Researcher: The target is an HTH cro/C1-type domain-containing protein from Bacillota.

Target sequence: MEATIGSIIRRKRGEKGISQTRLATRIGRSPQLICDIESGRKKPSIDTLIAIAKELDISLDDIFFRK

Starting nanobody, numbered sequentially along the chain: QVQLVESGGGPVEAGGSLRLSCAASGRTLSTYLVAWFRQAPGKEREFLSVLLPDGRIASIADSVKGRFTMSRDPAKITVYLQMNGLKPEDTAVYYCAALNEFPTSLNLRREDFDDWGQGTQVTVSS

Folding the sequences together gives this model.
């Protein structure tokens, strides 16, 4: 069970075989931002999280309203 | 920071409907996650529903599922809570709350919301 939004993002990105840089390019953000979000150093903005979730097929319902 | 204002509350008979509005003073809510809460007398503030910026309802409390729904206007200035089939137990002060960044932890909680409105009273008579 992942403990953070960042750990979910890292796992889902790894399952698709996409680098942090590739994900960042696809959503128009910097690779450093993706790294910071995955590590938990930064909170993602709403727009950034929606874009990541769309790219990685992440269910926002599962992130925000479980446990 | 954003100042939120709720409106549309008032008295209503059981079985009736109301639409509550939440708007931000001085900016749009187009990039915000917006939620509705309510607080009945002597009870803790209860989460009702949350709307994503893209118009999807990400969650809704079981107590109001099928009766309440959220929406945004096309300009994303105003967020609505449509309440149907109202019951006396729905009597409460209704609050909107807004958040523009997600916390790093899972599951949104009441304490994660930074900006709150003053509340609007809904009173459902039997």

Modeller: All structures and binding outcomes here are computer predictions, not measurements.

Researcher: Binder P103, in CDR3, only grazes target I5 and K43. Does P103R make the binder stick better?

Modeller: No, predicted binding is worse, so the starting design remains the reference. No reliable pose emerges. Proline may help shape the loop, or arginine's positive charge may sit poorly near target K43.

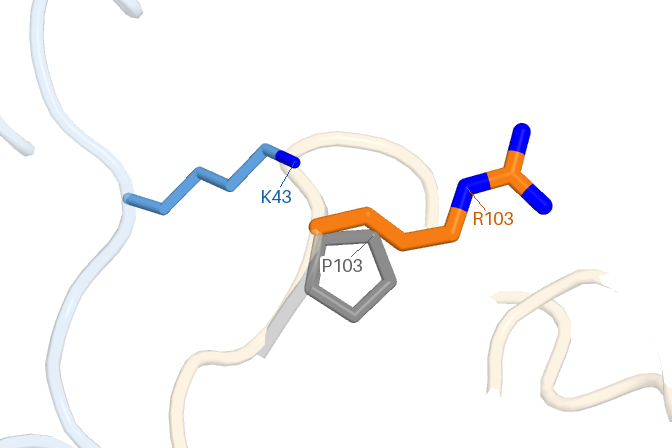
P103R beside target K43, with the old side chain gray, the new one orange and the target blue. Dashes in these pictures mark polar contacts in a single prediction; the text goes by what most predictions agree on, which may be fewer bonds.

Researcher: Binder L106, in CDR3, rests against target A3, T4, I5 and I8. Does L106Y improve affinity?

Modeller: Yes, predicted affinity improves, and this becomes the reference. Tyrosine meets target I8, I63 and R66 and forms a backbone hydrogen bond with target A3, though binder L108 loses its bond to target F64. The ring probably spans this largely nonpolar patch better.

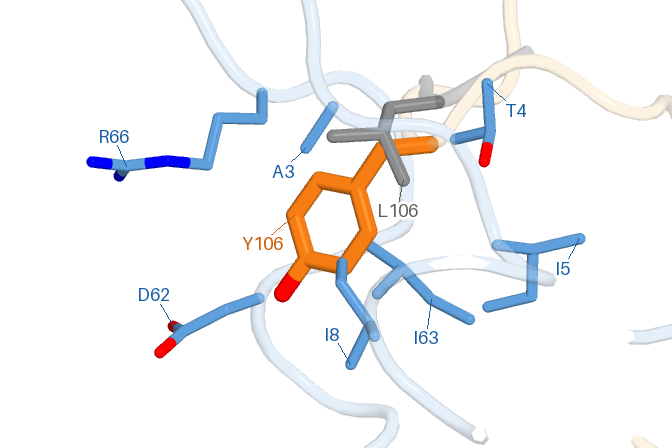
L106Y among target A3, I5, I8, I63 and R66.

Researcher: Binder L33, in CDR1, touches target I46 and F64, and binder L108, in CDR3, also touches that F64. Evaluate L33Y/L108F.

Modeller: Computed affinity decreases sharply, and the reference stands. The binder has no dependable placement. The aromatic rings may crowd the interface, but this trial cannot separate the swaps.

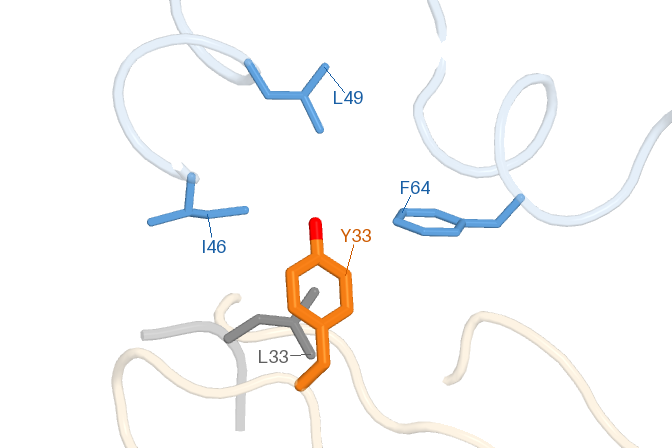
L33Y with target I46, L49 and F64.

Researcher: Binder F113, in CDR3, lies against target F65. Is binding gained or reduced with F113G?

Modeller: Greatly reduced, in the prediction, so phenylalanine stays. The pose is uncertain, but glycine removes an aromatic contact and probably loosens the loop.

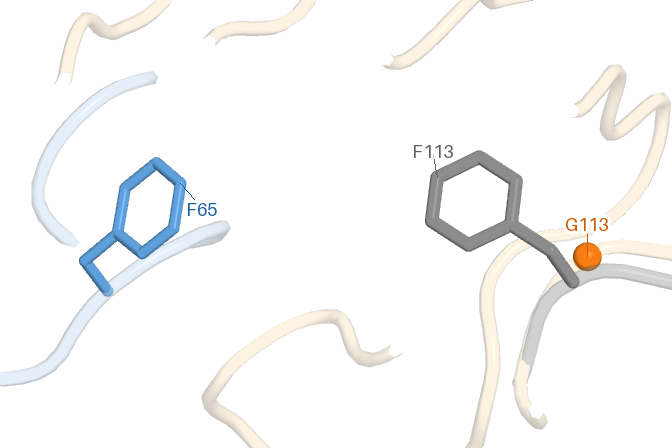
F113G beside target F65.

Researcher: Binder N100, in CDR3, shares a backbone hydrogen bond with target I46. Characterise the effect of N100Q.

Modeller: Neutral: modelled binding is about the same, and the swap is not kept. The bond persists, presumably because it needs only the main chain. New contacts from binder T31 and T104 to target D47 and G40, respectively, bring no evident benefit.

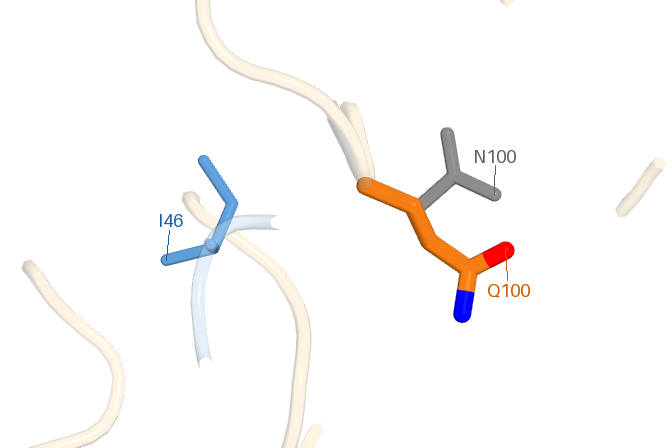
N100Q beside target I46.

Researcher: Binder R109, in CDR3, brushes target F65. Label R109P as gain, loss or neutral.

Modeller: A predicted loss, leaving the reference unchanged. There is no trustworthy pose to inspect. Losing so faint a contact explains little, but losing the charge or constraining the backbone could matter.

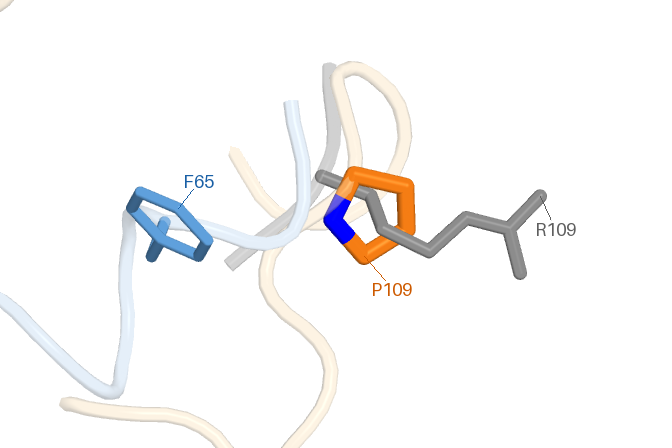
R109P beside target F65.

Researcher: Binder D54, in CDR2, just reaches target I50. Binder F102, in CDR3, nestles among target I5, P44, I46, L49, I63 and F64, with a backbone bond to P44. Does D54S/F102L make the binder hold more tightly?

Modeller: No, predicted binding is far worse, and neither swap is kept. The complex is poorly defined. Leucine may underfill that hydrophobic pocket, although D54S could contribute.

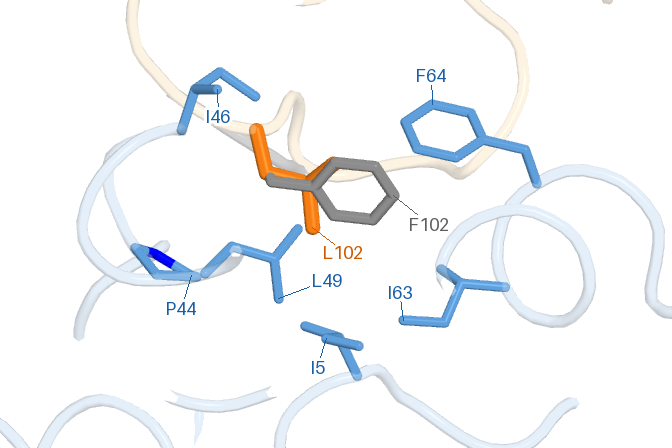
F102L among target I5, P44, I46, L49, I63 and F64.

Researcher: Binder R56, in CDR2, has marginal contact with target I50 and L60. Does R56L improve affinity?

Modeller: No, expected affinity is roughly steady, so the reference holds. Leucine finds no lasting partner, and binder Y106 loses contact with target I63. Position 56 seems too peripheral for added hydrophobicity to help.

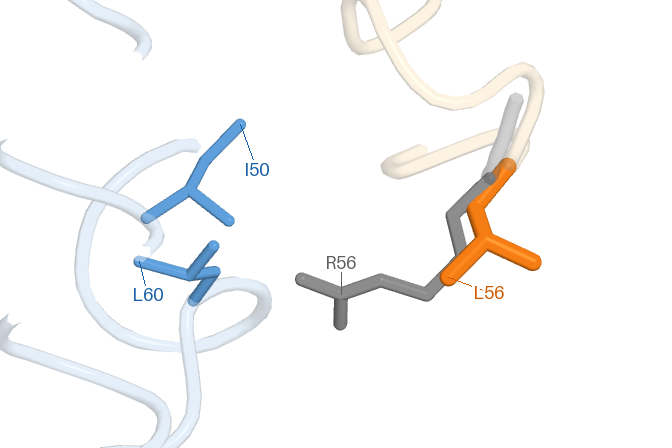
R56L near target I50 and L60.

Researcher: Binder F102 occupies its hydrophobic pocket, while binder N107, also in CDR3, leans on target R66. Evaluate F102W/N107I.

Modeller: Predicted affinity increases greatly, making this the reference. Tryptophan keeps the backbone bond and most pocket contacts, exchanging target F64 for L60. Isoleucine settles against target I63 and F65. In CDR2, binder A58 and S59 gain hydrogen bonds to the backbone of target D62 and I63, while binder L33, L52 and A58 leave target F64. Fuller nonpolar packing may reseat the target's C-terminal stretch, but neither swap can be credited alone.

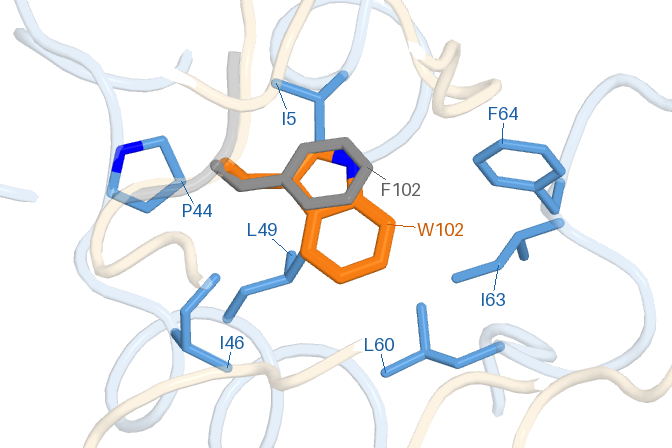
F102W among target I5, P44, I46, L49, L60 and I63.

Researcher: Binder W102 now sits in that pocket, and nearby binder T104 touches target T4 and bonds to the backbone of target I5. Is binding gained or reduced with W102V/T104E?

Modeller: Modelled binding is much reduced, so both swaps are dropped. No convincing pose appears. Valine may leave the pocket underfilled, and glutamate may be costly beside nonpolar residues; either could be responsible.

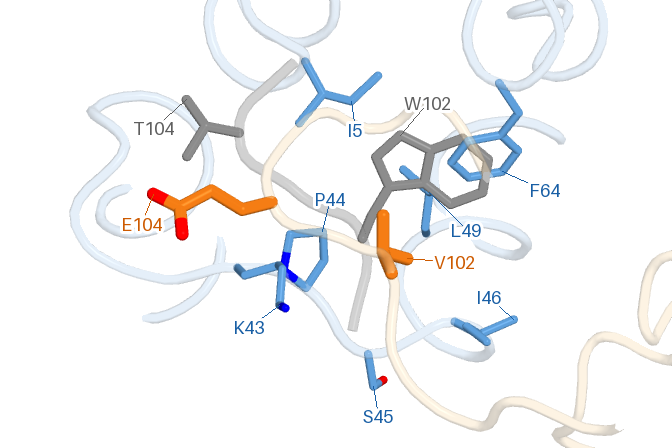
W102V/T104E with target I5, K43, P44, I46 and L49.

Researcher: Binder P53, in CDR2, sits against I46 and I50 on a target helix. Characterise the effect of P53V.

Modeller: Unfavourable: predicted binding suffers, and proline stays. Valine retains only target I46, binder D54 loses target I50, and the hydrogen bonds from binder A58 and S59 disappear. Proline's rigid ring probably holds CDR2 in a shape that supports these contacts.

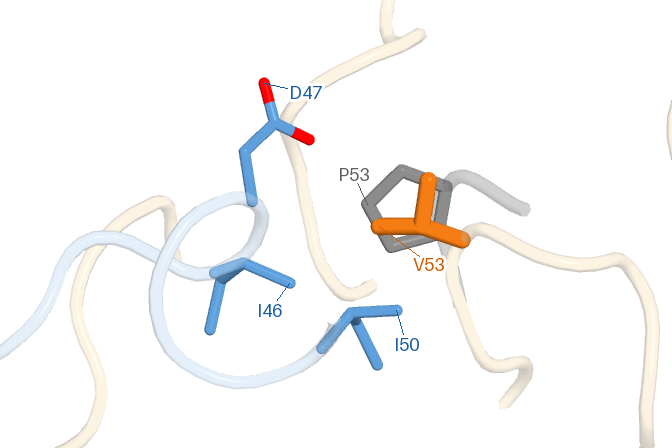
P53V beside target I46, D47 and I50.

Researcher: Binder S105, in CDR3, touches and hydrogen-bonds to target E2. Is S105Y a gain, a loss or neutral?

Modeller: A computed gain, and the new reference. Tyrosine gives up the hydrogen bond but lies against target E2 and T4, while binder Y106 picks up target I5. Broader packing on the target's N-terminal segment plausibly outweighs a polar bond that water can replace.

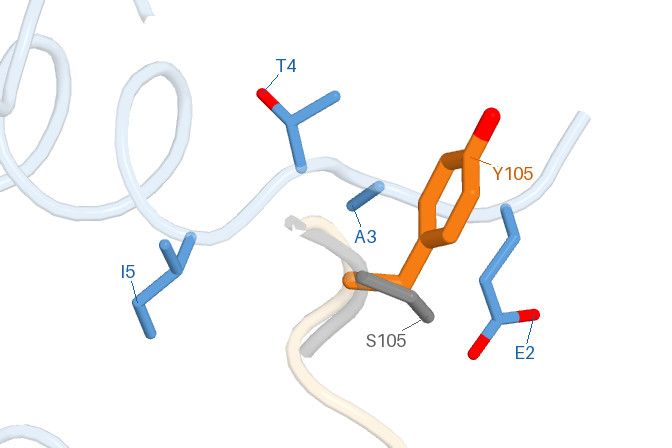
S105Y with target E2, A3, T4 and I5.

Researcher: Binder L108 now contacts target I63 and F64 and forms backbone bonds with target I63 and F65. Does L108Y make the binder stick better?

Modeller: No, binding is predicted to be far worse, and the reference stands. The binder cannot be placed with confidence. A bulky ring may prise the paired backbones apart, which would also fit the result of L33Y/L108F.

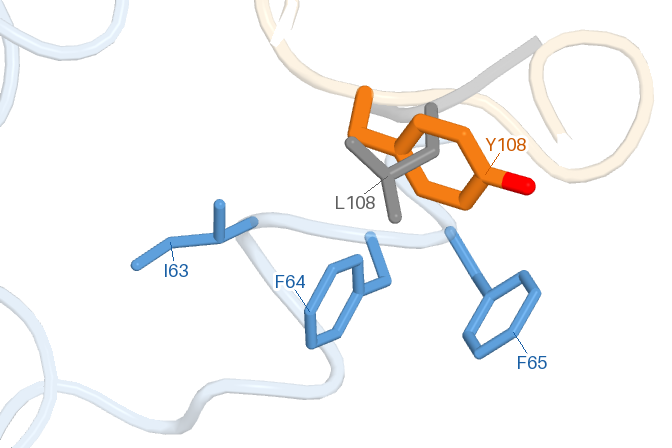
L108Y beside target I63, F64 and F65.

Researcher: Binder T31, in CDR1, skims target I46 and D47, while binder T104 still touches target T4 and bonds to target I5. Does T31N/T104S improve affinity?

Modeller: No, modelled affinity drops, so both threonines stay. Asparagine makes the same faint contacts, and serine keeps the backbone bond but loses target T4. The missing methyl group at binder position 104 may matter, though this trial does not isolate it.

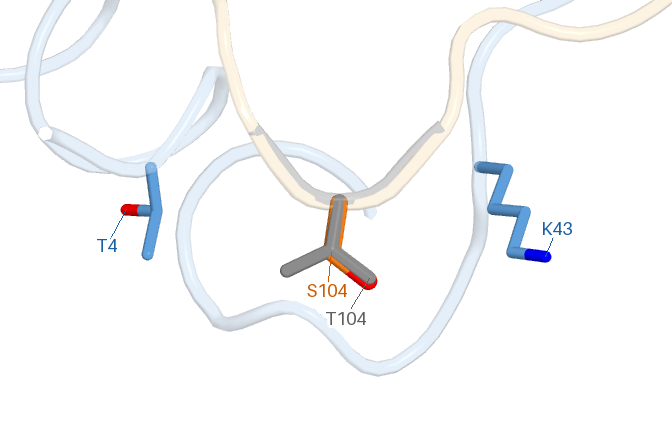
T104S near target T4 and K43.

Researcher: Binder I107 lies against target I63, F64 and F65, and binder L108 contacts the first two while pairing with that backbone. Evaluate I107L/L108I.

Modeller: Expected affinity increases, and the pair enters the reference. Both positions release target F64 but keep their other contacts and backbone bonds. Binder S59 gains a hydrogen bond to target D62, and binder framework I60 gains one to target R66, while binder D54 and T104 lose some packing. The altered branching may seat the target's tail better, though each swap's share is unknown.

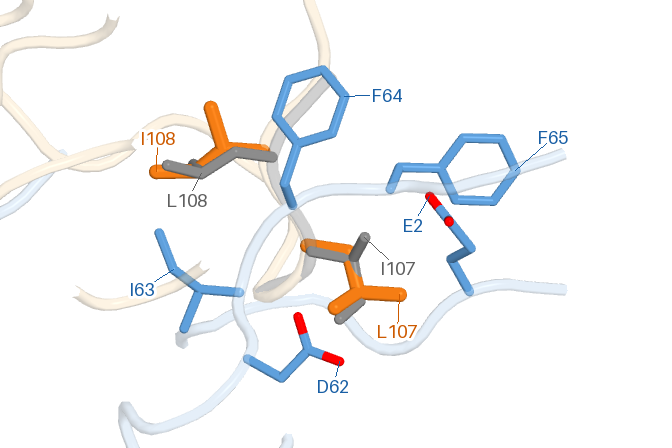
I107L/L108I with target D62, I63, F64 and F65.

Researcher: Binder R109 now forms a salt bridge with target E2 and rests on target F65. Is binding gained or reduced with R109Y?

Modeller: Reduced, by prediction, so arginine stays. Tyrosine touches both residues and hydrogen-bonds to target E2, but cannot pair charges with it. That suggests a positive side chain suits this spot, although R109P fared worse even before the bridge appeared.

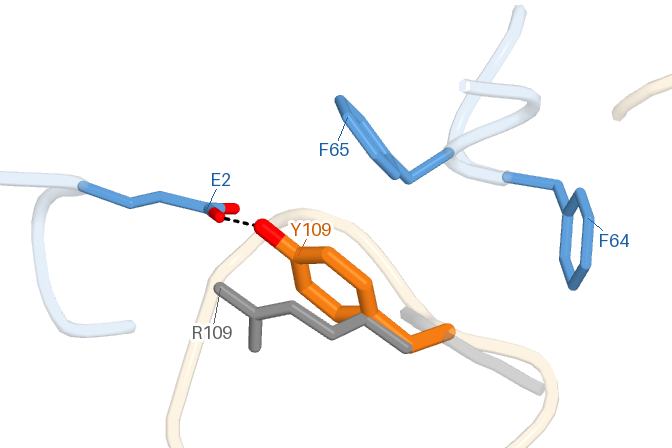
R109Y near target E2, F64 and F65.

Researcher: Which design is best overall?

Modeller: The one carrying F102W/S105Y/L106Y/N107L/L108I, all in CDR3, which is predicted to bind far better than the start.

Its sequence: QVQLVESGGGPVEAGGSLRLSCAASGRTLSTYLVAWFRQAPGKEREFLSVLLPDGRIASIADSVKGRFTMSRDPAKITVYLQMNGLKPEDTAVYYCAALNEWPTYYLIRREDFDDWGQGTQVTVSS

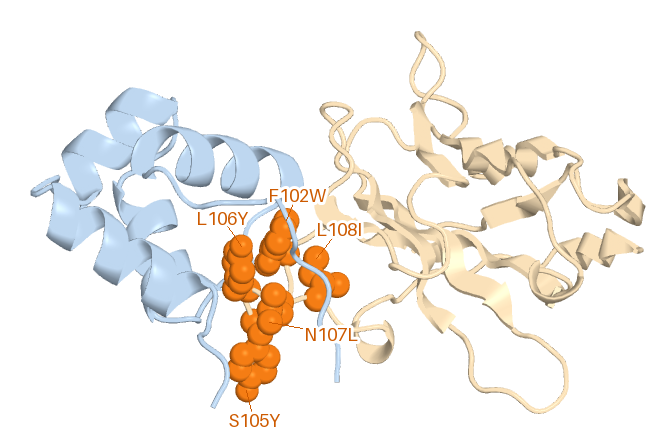
The whole final complex, with the target pale blue, the binder pale orange and side chains that differ from the start as orange spheres.

Researcher: What does this target want from a binder?

Modeller: The predictions favour hydrophobic packing held in register by backbone hydrogen bonds, mostly from CDR3. They point to a large aromatic at binder 102, in the pocket of target I5, P44, I46, L49, L60 and I63, although that position only ever changes alongside another. Tyrosines at binder 105 and 106 each help along the target's N-terminal segment. Branched aliphatic residues at binder 107 and 108, best as leucine then isoleucine, suit the stretch from target I63 to F65.

Around this core, the predictions favour keeping binder P53 against the target helix, binder R109 opposite target E2, binder F113 and, less certainly, binder T104. They give no reason to change binder N100 or R56. They argue against tyrosine at binder 108 and arginine at 103, and, from paired swaps only, against phenylalanine at 108 or smaller side chains at 102.